The target is arginyl-tRNA synthetase from Xanthomarina gelatinilytica: MNTTYTERDQEERIDNLVGKKFGFIETLKLKGIGSKRMIINKASYKIESLLNKSQDINYVNIELRPKGVLLRIHATLKTYAWVIPYYQLVVFKSLNTSIHAQGQFIQFKQDNRLRDNKGFFQKMMDQRLLCTTMNHPKL

The starting binder is a nanobody, numbered sequentially along its chain: QVQLVESGGGLVQVGGSLRLSCVVSGSISSNYVMGWYRQAPGKRREMVADIFNADMIDYAGSVKGRFTISRDNAKKTSYLQMNNVKPEDTGVYYCRLAEDDTYWGQGTQVTVSS

All structures and binding changes here are computed predictions, not measurements.

Q: The first trial is V33I+D50S. The binder's V33, in CDR1, rests against target F92 and H100, and its D50, in CDR2, against F92. What do these mutations do to the interaction?

A: They are predicted to loosen it, so the starting design remains the reference, our best so far. No reliable binding pose emerges. The larger isoleucine may crowd target F92, or serine may be too short to support it.

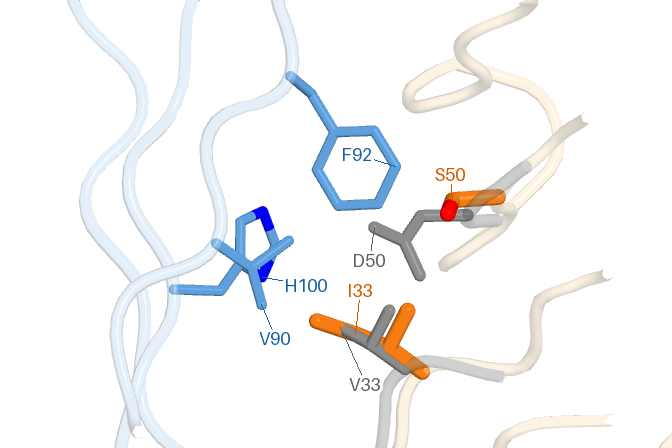
V33I+D50S beside target V90, F92 and H100, with old side chains gray, new ones orange and target residues blue. The close-ups each come from a single predicted structure, whose polar contacts are dashed; some don't hold up in repeat predictions, and the text doesn't count them.

Q: Binder M56 packs against target F92 and Q107, while E99, in CDR3, shares a backbone hydrogen bond with target G103. Does M56V+E99Q sacrifice binding strength?

A: Yes, much predicted strength is lost. The new contacts are uncertain, but a short, branched valine plausibly lacks methionine's reach.

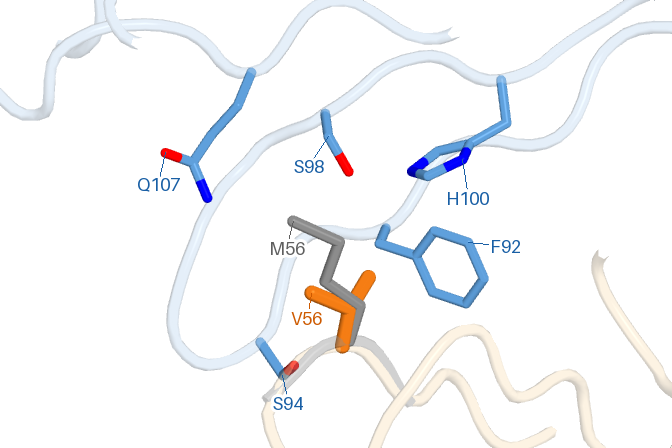
M56V, overlaid on the reference pose, near target F92 and Q107.

Q: Binder N31 and R96 hydrogen-bond to the target backbone at G103 and Y87 respectively, and D55 contacts target S94 and L95. Would N31Y+D55N+R96S tighten or loosen the grip?

A: Loosen it greatly, in the model, leaving no dependable pose. Losing the side chains that bond to the target backbone could be responsible.

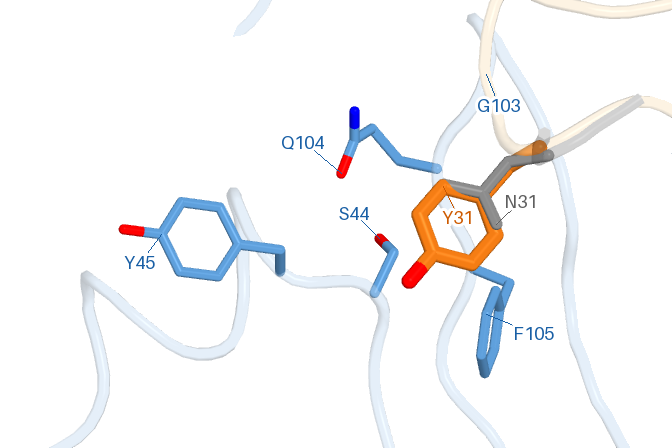
N31Y, overlaid on the reference pose, near target G103 and F105.

Q: Binder F52, in CDR2, sits among target F92, H100 and F105, with D55 by target S94 and L95. What does F52D+D55K do to the interaction?

A: The computed interaction loosens sharply. The pose is unresolved, but a charged aspartate probably suits those aromatic rings poorly.

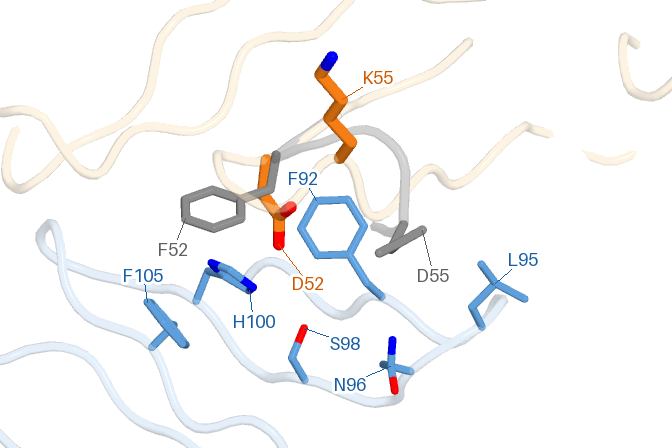
F52D+D55K, overlaid on the reference pose, near target F92, L95, H100 and F105.

Q: Binder D58 leans on target F92, and R96 bonds to the backbone of target Y87. Does D58Y+R96D sacrifice binding strength?

A: Yes, predicted strength falls, and the binder cannot be placed with confidence. Aspartate cannot donate arginine's hydrogen bond, though tyrosine's bulk may also matter.

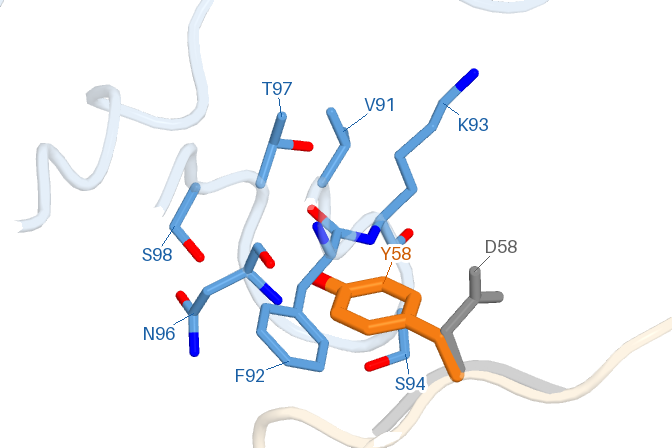
D58Y, overlaid on the reference pose, near target F92, K93 and S94.

Q: Binder N31 bonds to target G103, and M56 touches target F92 and Q107. Would N31S+M56N tighten or loosen the grip?

A: Likely neither: the prediction is about level, and the reference stays. Binder S31 only grazes G103, while N56 keeps F92 but loses Q107. The surrendered contacts seem dispensable here.

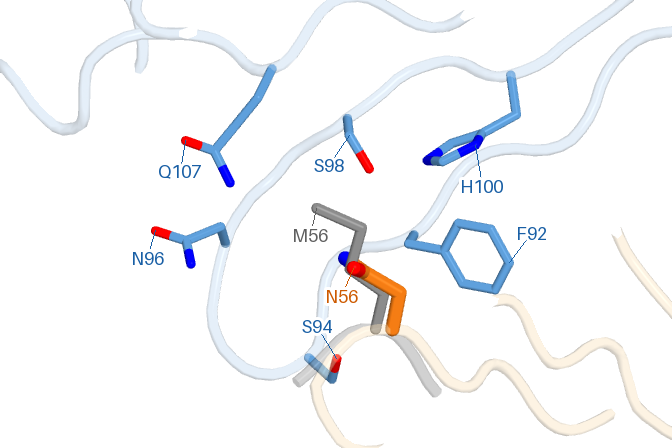
M56N near target F92 and Q107.

Q: Binder F52 meets the target's aromatic rings, and D55 meets target S94 and L95. What does F52M+D55S do to the interaction?

A: It loosens the modelled interaction. Of the rings, binder M52 retains only F92, and S55 merely brushes its neighbors. The pose shifts, and binder N31 loses its hydrogen bond. A flexible methionine may not span the patch as a flat ring does.

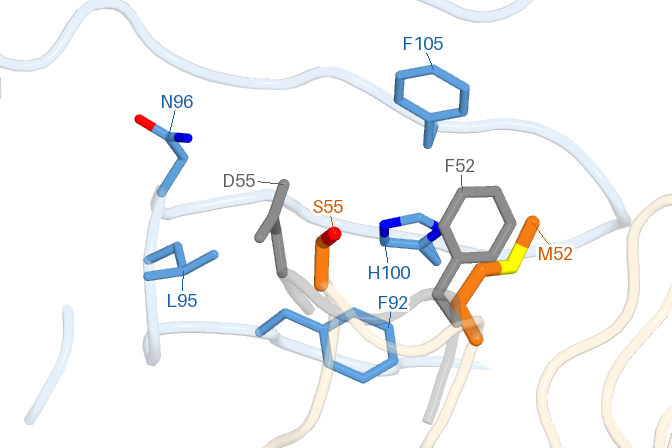
F52M+D55S near target F92, L95, H100 and F105.

Q: Binder N31 contacts target G103, while F52 and D58 both touch target F92. Does N31Q+F52M+D58I sacrifice binding strength?

A: Yes, the expected loss is large. With no trustworthy pose, contacts cannot explain it, although removing the ring at 52 is again a suspect.

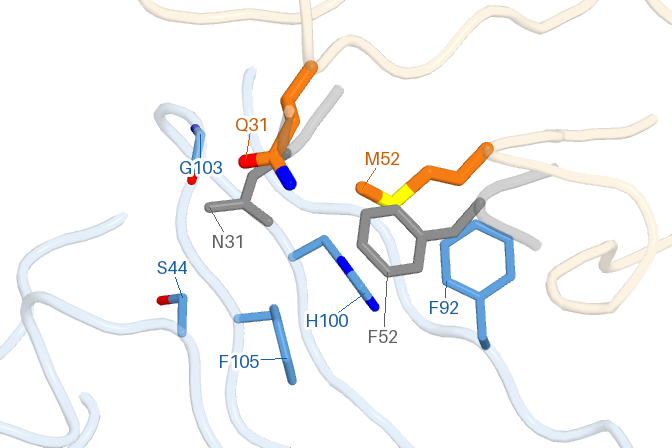
N31Q+F52M near target F92, H100, G103 and F105.

Q: With binder N31 on target G103 and F52 on the target's aromatic patch, would N31Q+F52N tighten or loosen the grip?

A: Loosen it, by prediction. The placement is unclear, but a small polar asparagine probably covers the patch poorly. The effect of N31Q cannot be separated out.

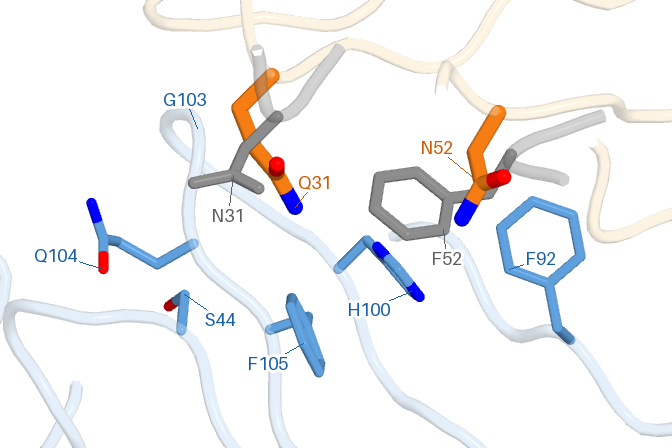
N31Q+F52N near target F92, H100, G103 and F105.

Q: Binder I51 scarcely reaches target F92, and E99 pairs its backbone with target G103. What does I51V+E99K do to the interaction?

A: It tightens the predicted interaction, and both mutations enter the reference. Binder V51 remains peripheral, while K99 bonds backbone to backbone with target Q102 and rests against G103. Binder V33, M56 and D58 gain contacts with target V90, F105 and K93 respectively, though D55 leaves target L95 and R96 loses its bond to target Y87. The gain may come from the loops settling differently.

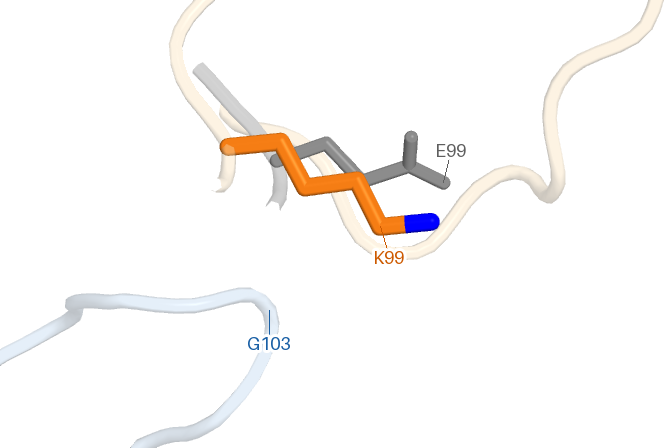
E99K beside target G103.

Q: Binder F52 and M56 now both touch target F92 and F105. Does F52I+M56N sacrifice binding strength?

A: Yes, computed strength drops steeply, and no convincing pose remains. M56N was tolerated alongside N31S, so suspicion falls on the lost ring at 52, although the reference has changed since then.

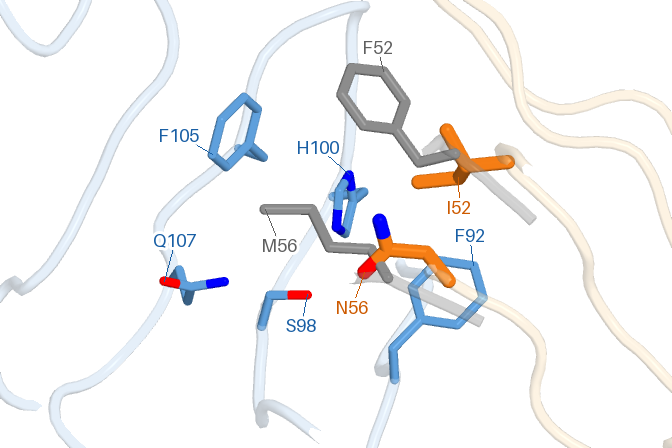
F52I+M56N near target F92, H100, F105 and Q107.

Q: Binder V33 nestles against target V90, F92 and H100, and A98 just reaches V90. Would V33M+A98I tighten or loosen the grip?

A: Loosen it considerably, the model suggests. The new contacts are unknown, but both side chains grow and may overfill the space around target V90.

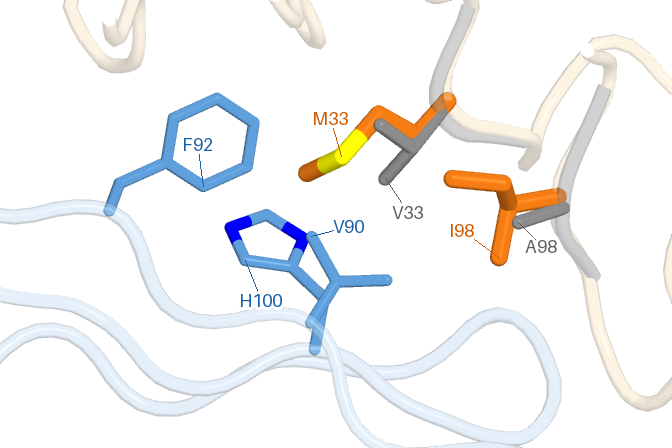
V33M+A98I, overlaid on the reference pose, near target V90, F92 and H100.

Q: Binder F52 spans target F92, H100 and F105, and A98 skims target V90. What does F52L+A98G do to the interaction?

A: It is expected to loosen it. Binder L52 holds only F92, and G98 has no stable contact. The pose shifts, restoring binder R96's bond but pulling N31 off target G103. Hydrophobicity alone seems insufficient at 52, though glycine may also unsettle CDR3.

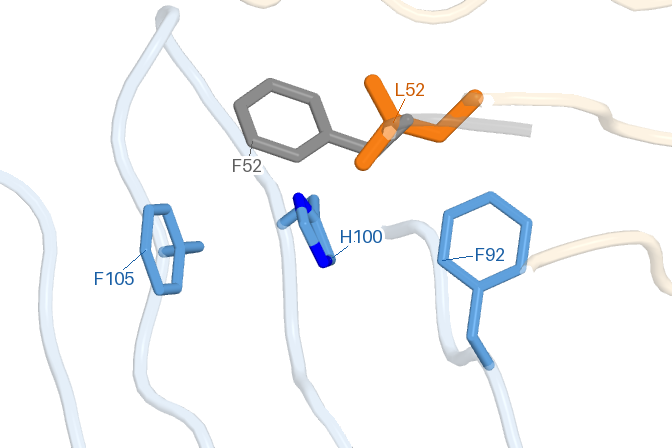
F52L near target F92, H100 and F105.

Q: Binder A54 has no lasting target contact, A98 skims target V90, and D100's backbone bonds to target Q88. Does A54V+A98E+D100A sacrifice binding strength?

A: Yes, heavily, according to the prediction. No clear pose explains why, though placing a charged glutamate beside the target's nonpolar V90 could be costly.

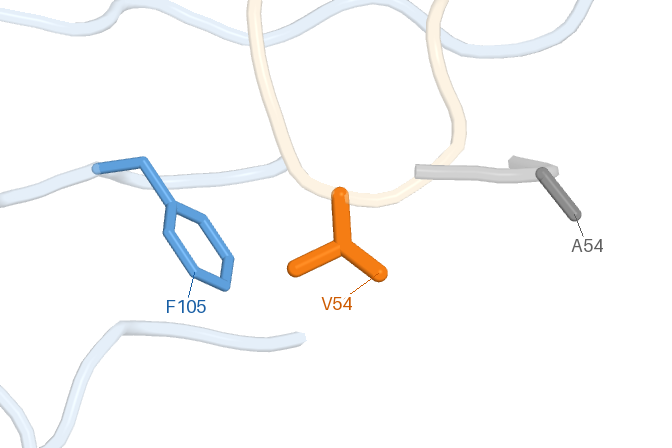
A54V, overlaid on the reference pose, near target F105.

Q: The backbones of binder I57 and D100 bond to target S94 and Q88 respectively, and T102 grazes target Y87. Would I57F+D100L+T102I tighten or loosen the grip?

A: Tighten it, in the model, so all three join the reference. Both backbone bonds survive, and binder F57 now packs against target S94 and L95, L100 against target Q102, and I102 against target Y87. Binder R96 regains its bond, while K99 slips off target G103. Added nonpolar packing probably helps, but no single mutation can take the credit.

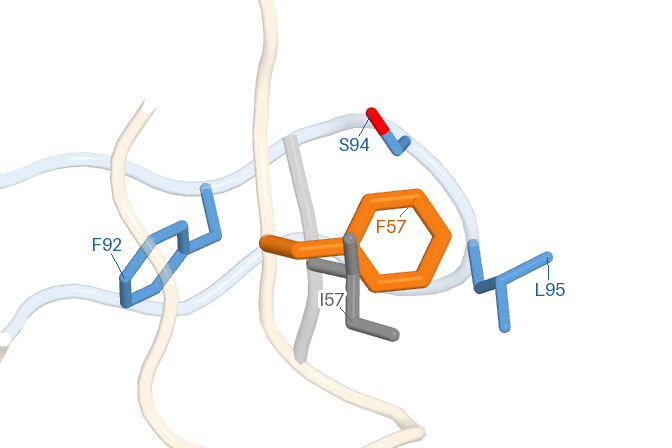
I57F near target F92, S94 and L95.

Q: Binder M56 now lies against target F92, H100, F105 and Q107, and L100 contacts target Q88 and Q102. Does M56Y+L100S sacrifice binding strength?

A: No, predicted strength improves, and this becomes the reference. Binder Y56 keeps methionine's partners, adds target N96 and S98, and hydrogen-bonds to Q107. Binder S100 keeps the Q88 bond but leaves Q102. Elsewhere, binder D55's backbone bonds to target N96, and K99 returns to target G103. Tyrosine's ring and hydroxyl plausibly suit an aromatic patch with a polar rim, though serine may contribute too.

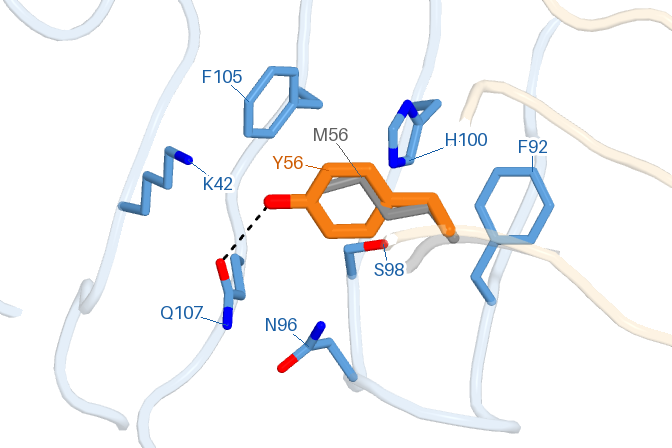
M56Y near target F92, N96, S98, H100, F105 and Q107.

The best design overall carries I51V+M56Y+I57F+E99K+D100S+T102I and is predicted to bind far better than the start: QVQLVESGGGLVQVGGSLRLSCVVSGSISSNYVMGWYRQAPGKRREMVADVFNADYFDYAGSVKGRFTISRDNAKKTSYLQMNNVKPEDTGVYYCRLAKSDIYWGQGTQVTVSS

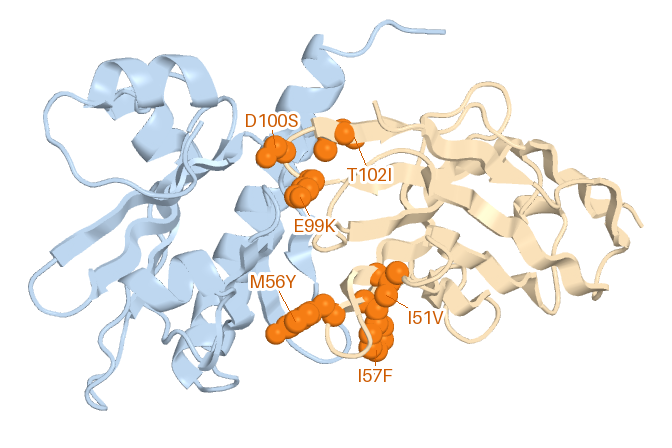
The final complex, with the target pale blue, the binder pale orange and side chains that differ from the start as orange spheres.

So what does this target want? The predictions favor covering its F92, H100 and F105 with aromatic side chains, phenylalanine at binder position 52 and tyrosine at 56, supported by a compact valine at 33. Around that center they favor hydrophobic residues at binder 57 and 102, against target L95 and Y87, with binder D58 and R96 supplying hydrogen bonds. Binder 99 and 100 bond through their backbones, and the bond at 100 survives with aspartate, leucine or serine.

The predictions argue against replacing binder F52, since every variant lacking it fares worse. They also discourage enlarging 33 or 98 and removing R96. Because every trial combines mutations, each of these preferences remains an inference.